The starting design was a 79-residue minibinder with three helices, modelled against the bacterial transcriptional regulator BlaI.

Target sequence: MFSPLEAEVMRVIWRKGSATVREVWLALRDDGKRLAYTTVMTVMVRLHEKGLLRRVKEGKGYRYFPTQPHETLLRRFAMAVVDRLVAVFGEPAVSYLAEIVAERRRR

Starting binder sequence: MPLTPEEREERRLLIGGMQAAAALSAAARLLGPDEELERLAEELDELFDELARRARLSPEEVRAVREAGERQARRFFFQ

Co-folded model of the target and the binder:
């Protein structure tokens, strides 16, 4: 899916909605990651080449946008988690867990 | 007093559900922040705690299951 640095870059961009390389670089520095500016730029260009970011011109550089909402990735993970539970425990057991969830929601 | 086979199987299922809840909570926090994902993570944490009470796990066992769920999420998103 992502390398660790790619994931951190994507999180910054999802959080902001869009970002330039400088904005990502500053955000990562605020999170305690002291990376070279060119390292951050290289990662963002790679994400663009992979189709995970799109970009538009802004001044002398680019503003990058995610091509997929993070909700889509969460849904894919949630489906994988449920599939594993069914594989390990079987449908009836997973239905028992679902009933516990339903009870909590009925407040 | 030892658990019956049925009680052991229920405990295994509750622990499996705990790990799933922890994994989904961790994923929501990794992909945030936004208000809906924060709320989802909180609901999943509450579900985790309810399942832990039903499974009657020690605090040490609870921490181990939470860490396993967090690892599951990290592996999916980070490799």
């Amino acid at each position: 899916m992502f390398s660790p640095l790619e994931a951190e870059v994507m999180r910054v961009i999802w959080r902001k909605g869009s970002a330039t390389v400088r904005e990502v670089w500053l955000a990562l520095r605020d999170d305690g990651k002291r990376l070279a500016y060119t390292t951050v730029m290289t990662v963002m260009v790679r994400l663009h080449e992979k189709g995970l970011l799109r970009r538009v011109k802004e001044g002398k550089g680019y503003r990058y946008f995610p091509t997929q909402p993070h909700e889509t990735l969460l849904r894919r993970f949630a489906m994988a988690v449920v599939d594993r539970l069914v594989a390990v425990f079987g449908e009836p057991a997973v239905s028992y867990l679902a009933e516990i969830v339903a009870e909590r929601r009925r407040r | 007093m030892p658990l019956t086979p049925e009680e052991r199987e229920e405990r295994r299922l509750l622990i499996g559900g705990m790990q799933a809840a922890a994994a989904l909570s961790a994923a929501a926090r990794l992909l945030g922040p936004d208000e809906e994902l924060e709320r989802l993570a909180e609901e999943l944490d509450e579900l985790f705690d309810e399942l832990a009470r039903r499974a009657r796990l020690s605090p040490e066992e609870v921490r181990a299951v939470r860490e396993a769920g967090e690892r599951q999420a990290r592996r999916f998103f980070f490799q």

The binder's first helix lay along a largely hydrophobic stretch of the target, with binder L13, A20, A23, L24 and A27 covering a surface that included target F77, V81, L85, F89 and Y96. The second helix met target I100 and V101 and formed salt bridges with target E103 and R104. The third also rested on target F77, and the binder's tail reached target F2, P4 and A7.

All structures and binding outcomes here were estimated by computation, and none was measured. Each step changed the best design so far, called the template, and was compared with it.

## Step 1: F76E and F78A

Together, the F76E and F78A changes sharply decreased the binder's predicted affinity. In the template, binder F76 in the third helix had leaned on target F77, and binder F78 in the tail had covered target P4 and A7. The variant could not be placed reliably on the target. Trading two aromatic rings for a charge and a methyl group probably removed too much nonpolar surface, though neither change could be blamed alone. Both were dropped.

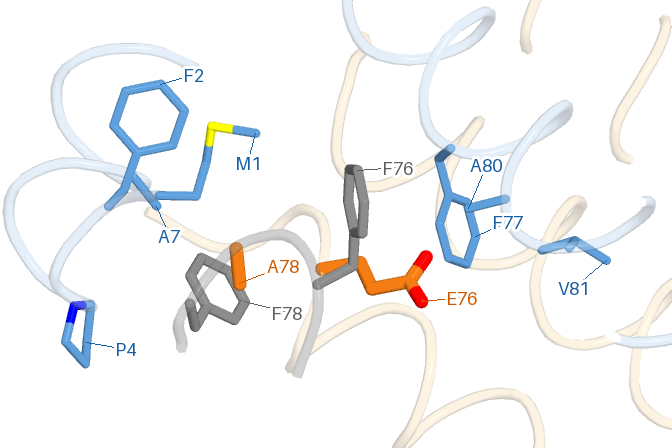
F76E and F78A are overlaid on the template's pose near target P4, A7 and F77, with old side chains in gray, new ones in orange and target residues in blue. Throughout, dashed lines are the polar contacts of just the one model drawn; only those that persist from model to model count as bonds in the text.

## Step 2: E46F

The E46F variant's engagement with the target was predicted to fade. Binder E46, in the second helix, had formed a salt bridge with target R104, whereas phenylalanine merely lay against that arginine. Losing a polar partner for the charged group was the likely cost, and a new backbone hydrogen bond between binder Q79 and target F2 did not make up for it. The template kept E46.

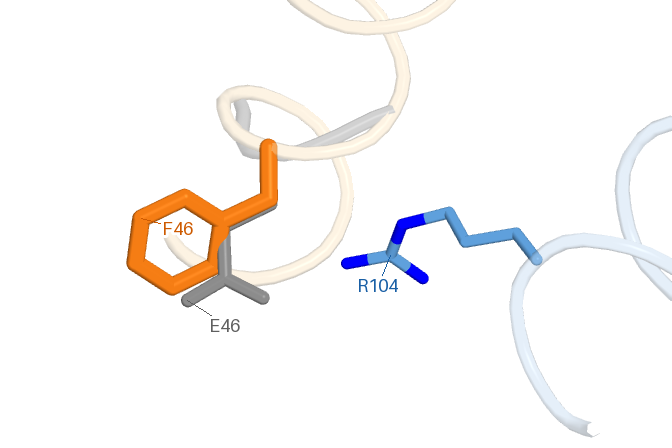
E46F is shown beside target R104.

## Step 3: A28N and F78H

A28N and F78H, when placed in the template, shifted predicted binding very unfavorably. Binder A28, in the first helix, had only grazed target L74, while binder F78 had rested on target P4 and A7. No dependable bound arrangement emerged. Both changes put polar groups beside nonpolar target residues, so either or both could have been responsible. Neither was kept.

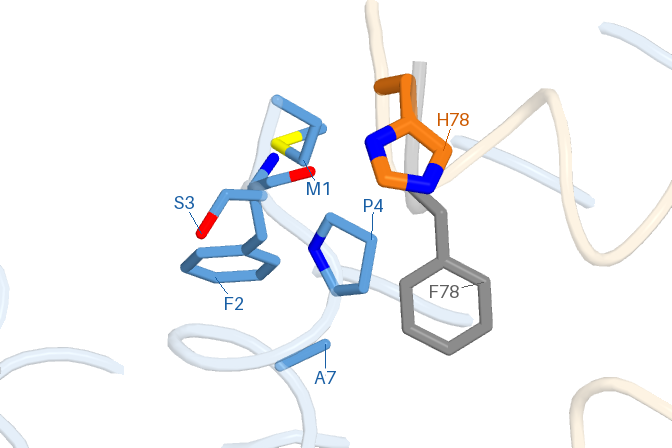
F78H is overlaid on the template's pose near target F2, S3, P4 and A7.

## Step 4: G16Q

As a result of G16Q, much of the predicted affinity was lost. Binder G16, in the first helix, had made only marginal contact with target L85 and F89, and with glutamine there the model found no convincing way to seat the binder. The absence of a side chain may have been what let the helix approach this hydrophobic surface so closely. Glycine stayed.

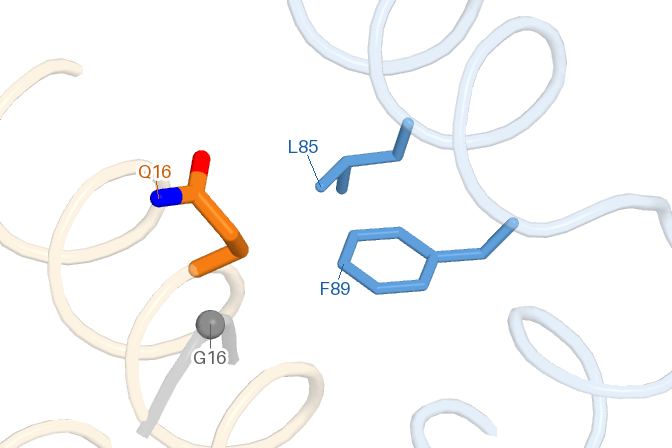
G16Q is shown with target L85 and F89.

## Step 5: E46Q

E46Q left predicted binding about as it was. The salt bridge from the binder's second helix to target R104 became a hydrogen bond. Read alongside E46F, this suggested that a polar partner for the arginine mattered more than a negative charge. The change was not adopted.

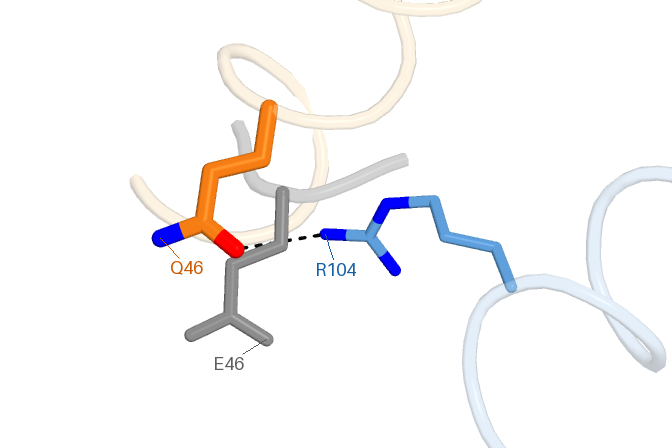
E46Q is shown next to target R104.

## Step 6: Q72F

Within the binder, the Q72F change increased computed affinity for the target. Glutamine at this third-helix position had touched only target F77, but phenylalanine also reached target A80, V81 and R84. Binder Q19 gained a hydrogen bond to target R84 and contact with target F89 as well. The ring appeared to fill a mostly nonpolar patch that glutamine had left uncovered. This variant became the template.

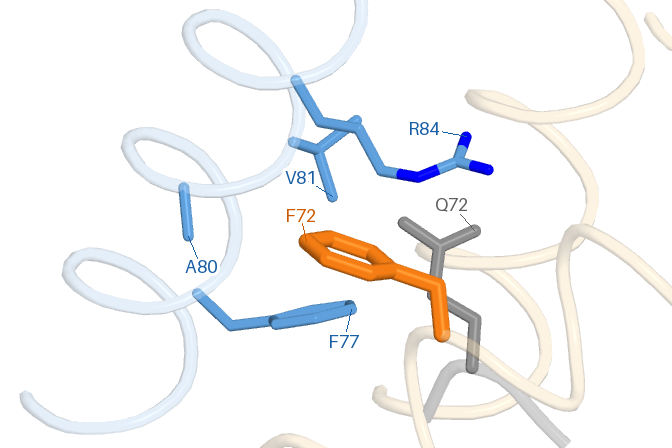
Q72F is shown among target F77, A80, V81 and R84.

## Step 7: F77V

The F77V variant's modelled engagement with the target weakened. Binder F77, at the end of the third helix, had pressed against the target's own F77 and made a backbone hydrogen bond with target F2. Valine kept the backbone bond but lost the ring contact, presumably because it was too short. Binder Q19, L30 and L31 also lost their links to target R84, R11 and W14, respectively. Phenylalanine was retained.

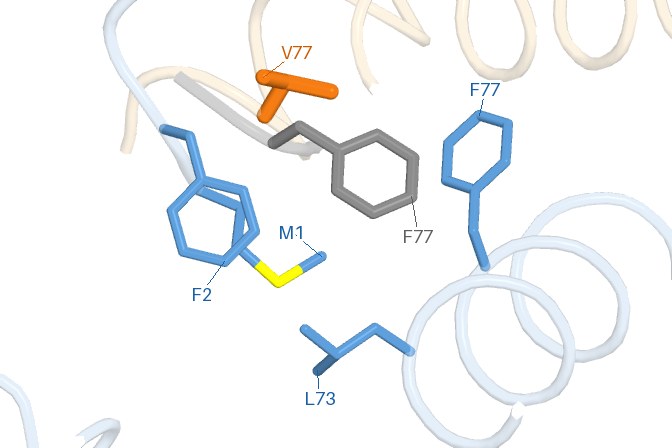
F77V is shown with target M1, F2, L73 and F77.

## Step 8: Q19W

Q19W, when placed in the template, left expected binding roughly where it was. In the first helix, glutamine had hydrogen-bonded to target R84 and touched target F89. Tryptophan instead lay across target V81, R84 and L85, and binder Q79 gained a backbone bond with target F2. The new contacts seemed only to balance those surrendered, and the template was unchanged.

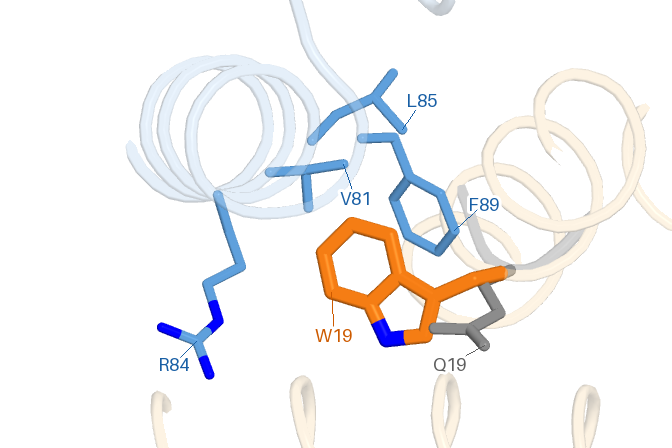
Q19W is shown near target V81, R84, L85 and F89.

## Step 9: E50P

With E50P, predicted affinity toward the target fell steeply. Binder E50 had rested against target R104, and the proline variant had no trustworthy position on the target. Proline lacks the backbone hydrogen that a helix needs for its bonding pattern, so distortion of the second helix was a likelier cause than the missing contact. The change was discarded.

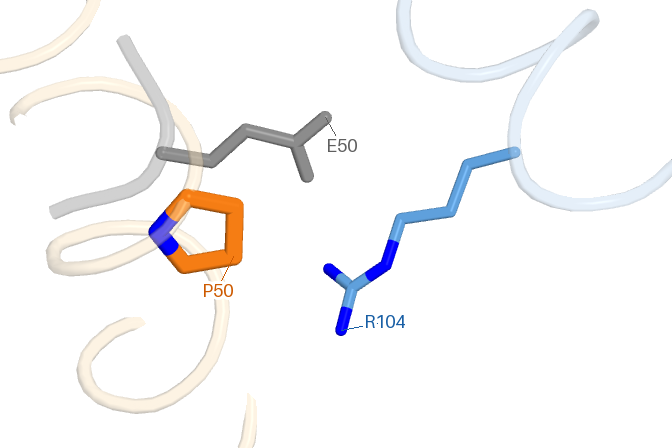
E50P is shown beside target R104.

## Step 10: F76Y

What F76Y did to predicted binding was strengthen it. Tyrosine sat against target F77 and A80, just as phenylalanine had at this third-helix position, while binder L31 lost contact with target H70. The aromatic packing survived, but the added hydroxyl showed no new bond and the contacts did not explain the gain. Y76 joined F72 in the template.

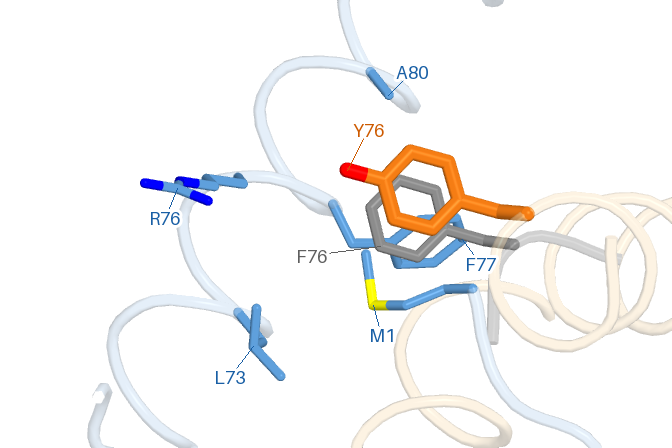
F76Y is shown with target L73, R76, F77 and A80.

## Step 11: Q79N

The Q79N change did not appreciably alter the binder's computed affinity. This last residue of the tail had made a backbone-to-backbone hydrogen bond with target M1, and asparagine still bonded to that residue's backbone. Shortening the amide side chain appeared to matter little at the chain end. Q79 remained.

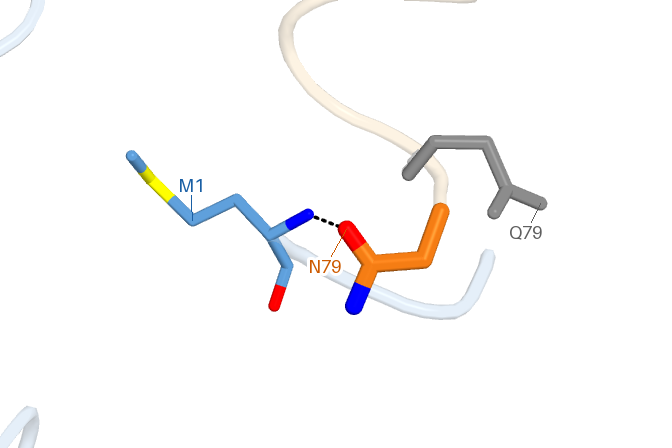
Q79N is shown next to target M1.

## Step 12: A73R

The A73R variant's engagement with the target was predicted to fade severely. Arginine, like alanine, touched target F77 from the third helix, but contacts shifted elsewhere. Binder R12 lost its hydrogen bond to the backbone of target F89, binder L14 left target Y96, and binder L13 exchanged target P92 for F89 and L97. A new salt bridge between binder E43 and target R105 did not compensate. A long, charged side chain in a snug nonpolar spot had probably displaced the binder, and it was rejected.

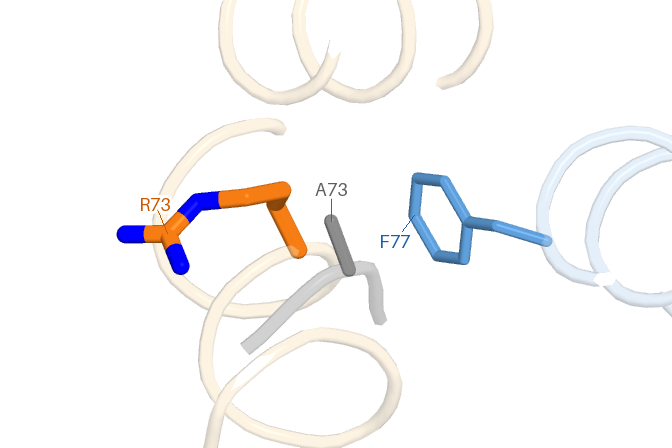
A73R is shown against target F77.

## Step 13: F78M

F78M, when placed in the template, shifted modelled binding favorably. Phenylalanine in the binder's tail had touched target F2, S3, P4 and A7, while methionine touched only P4 and A7, so broader contact was not the explanation. A flexible, nonpolar side chain may simply have fitted better. The alanine and histidine tried here earlier had each come with a second change and offered no clean comparison. M78 was carried forward.

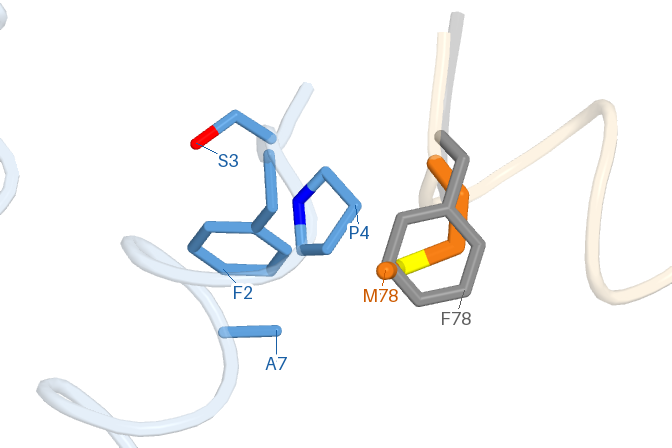
F78M is shown with target F2, S3, P4 and A7.

## Step 14: Q19I and P33A

As a result of Q19I and P33A, predicted affinity was gained. In the first helix, isoleucine kept the contact with target F89 but gave up glutamine's hydrogen bond to target R84. In the loop after that helix, alanine only brushed target R15, which proline had rested against. Isoleucine may have suited the hydrophobic surface, or alanine may have relaxed the loop, but the contacts did not account for the gain and neither change was tested alone. Both entered the template.

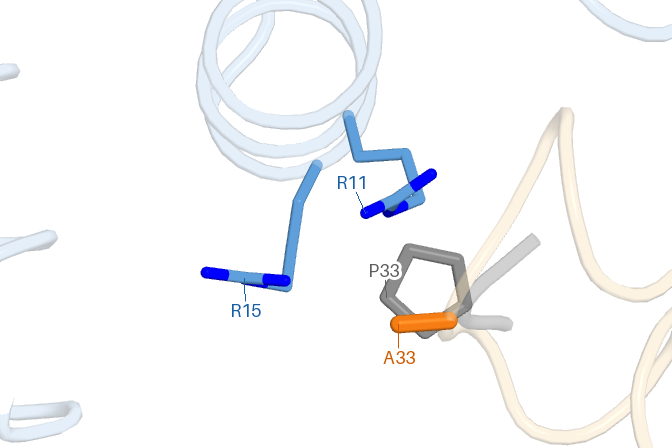
P33A is shown near target R11 and R15.

## Step 15: R12Y

R12Y left computed binding essentially as it was. At this first-helix position, both side chains lay against target F89, and the hydrogen bond moved from the backbone of target F89 to that of V88. Binder E50 lost contact with target R104. Tyrosine apparently did arginine's job of combining packing with a polar tip, and R12 stayed.

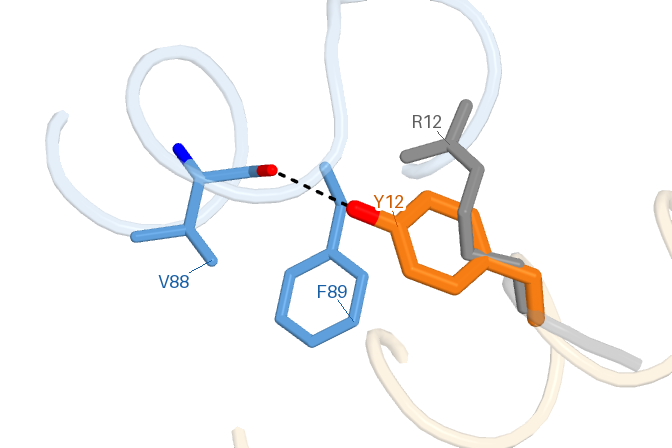
R12Y is shown beside target V88 and F89.

## Step 16: L47G

Within the binder, the L47G change made little difference to predicted affinity. Leucine in the second helix had contacted target V101, whereas glycine scarcely reached target I100. Binder A20 and L24 picked up target L97 and binder E43 met target R104, while binder E10 lost target Y96 and binder E50 lost R104. This resettling may have offset the missing side chain. The change was not kept.

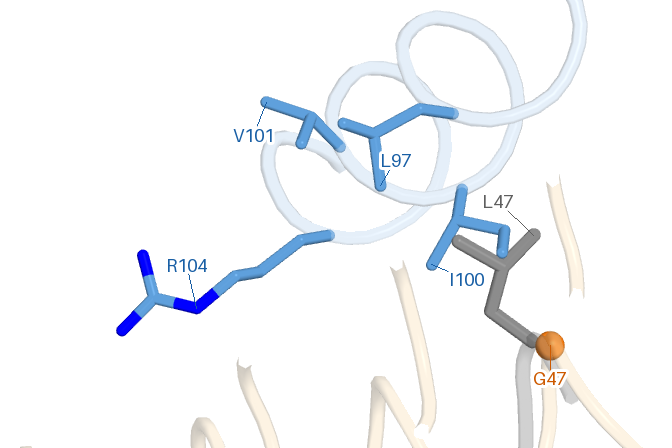
L47G is shown among target L97, I100, V101 and R104.

## Step 17: L30V

The L30V variant's engagement with the target was expected to remain steady. Both residues, near the end of the first helix, hydrogen-bonded to target R11 through their backbone, which plausibly explained why a shorter side chain mattered so little. The template kept leucine.

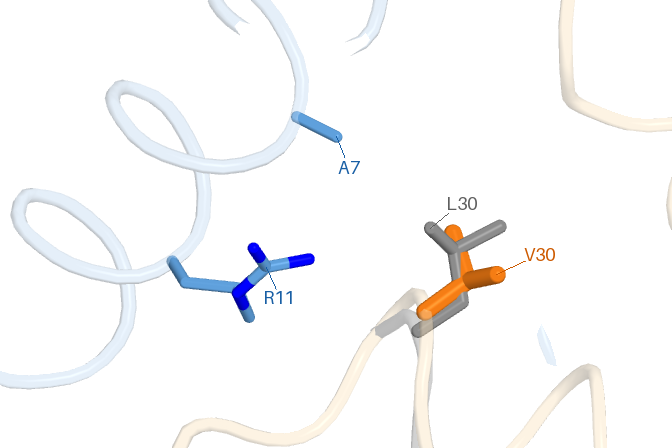
L30V is shown with target A7 and R11.

## Step 18: Q79N

Q79N, placed this time in the updated template, again left predicted binding about where it was. Asparagine preserved the tail's packing and backbone bond with target F2 and added a hydrogen bond to the backbone of target M1. An extra bond between two chain ends, both probably mobile, seemed to be worth little. It was not adopted.

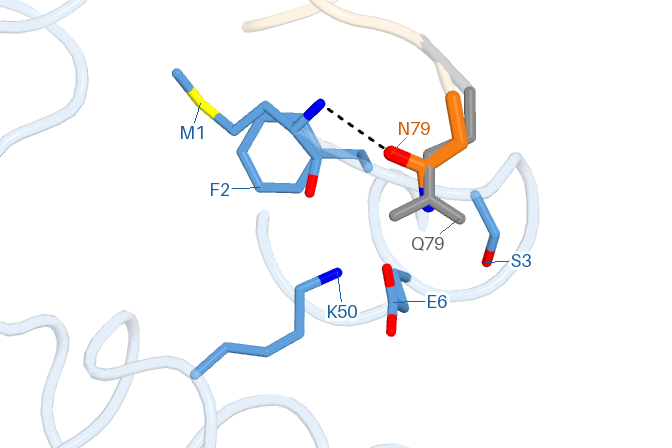
Q79N is shown near target M1, F2 and S3.

## Step 19: F72Y

With F72Y, computed affinity was neither clearly gained nor lost. The third-helix ring still met target F77, V81 and R84, although it and binder Y76 both lost target A80, and binder E50 lost target R104. The ring appeared to be the useful feature, with the hydroxyl adding no evident benefit. F72 was retained.

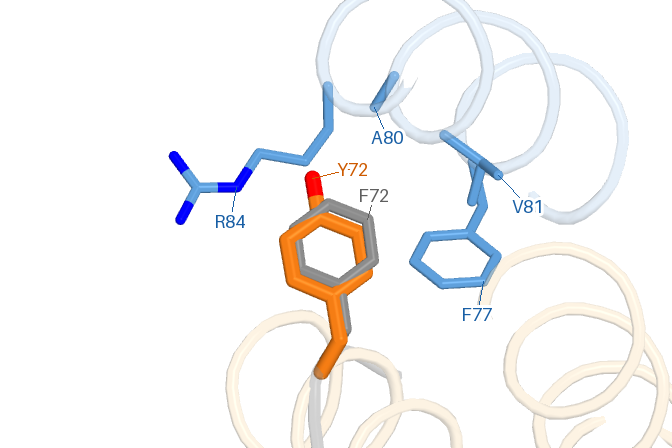
F72Y is shown among target F77, A80, V81 and R84.

## The resulting design and what BlaI favored

The best design was the template from step 14, carrying Q19I, P33A, Q72F, F76Y and F78M. It was predicted to bind far better than the starting design, and its interface was modelled with confidence.

Final binder sequence: MPLTPEEREERRLLIGGMIAAAALSAAARLLGADEELERLAEELDELFDELARRARLSPEEVRAVREAGERFARRYFMQ

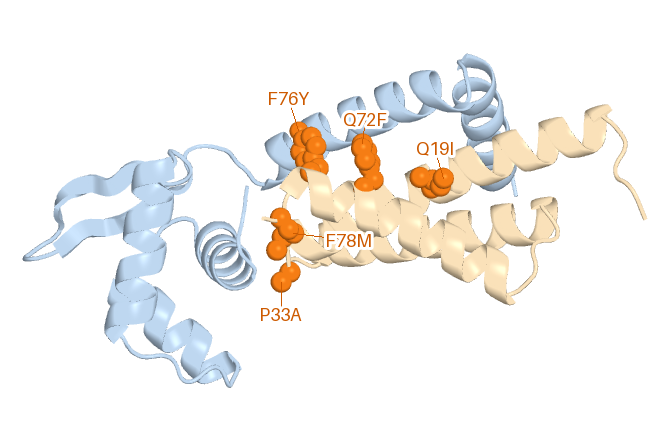
The final complex is shown with the target in pale blue, the binder in pale orange and the side chains that differ from the start as orange spheres.

Above all, the predictions favored a close hydrophobic wrap around target F77 and the neighboring A80 and V81. That meant phenylalanine or tyrosine at binder position 72, tyrosine at 76, phenylalanine at 77 and a small residue at 73. Binder A23, L24 and A27 completed the wrap, though they were never varied. In the tail, methionine was preferred at 78, near target P4, while backbone bonds held target M1 and F2.

Toward target F89, the predictions favored keeping glycine at binder position 16 and accepted arginine or tyrosine at 12. Isoleucine at 19 was supported only in combination with alanine at 33. On the second helix, a polar residue at 46 was preferred to phenylalanine, while 47 tolerated losing its side chain. Conservative swaps at 30 and 79 made little difference.

The predictions argued against long polar or charged side chains at the tight binder positions 16 and 73, proline within the second helix, and shrinking the ring at 77. They also disfavored stripping nonpolar surface from 76 and 78 together, or making 28 and 78 polar together.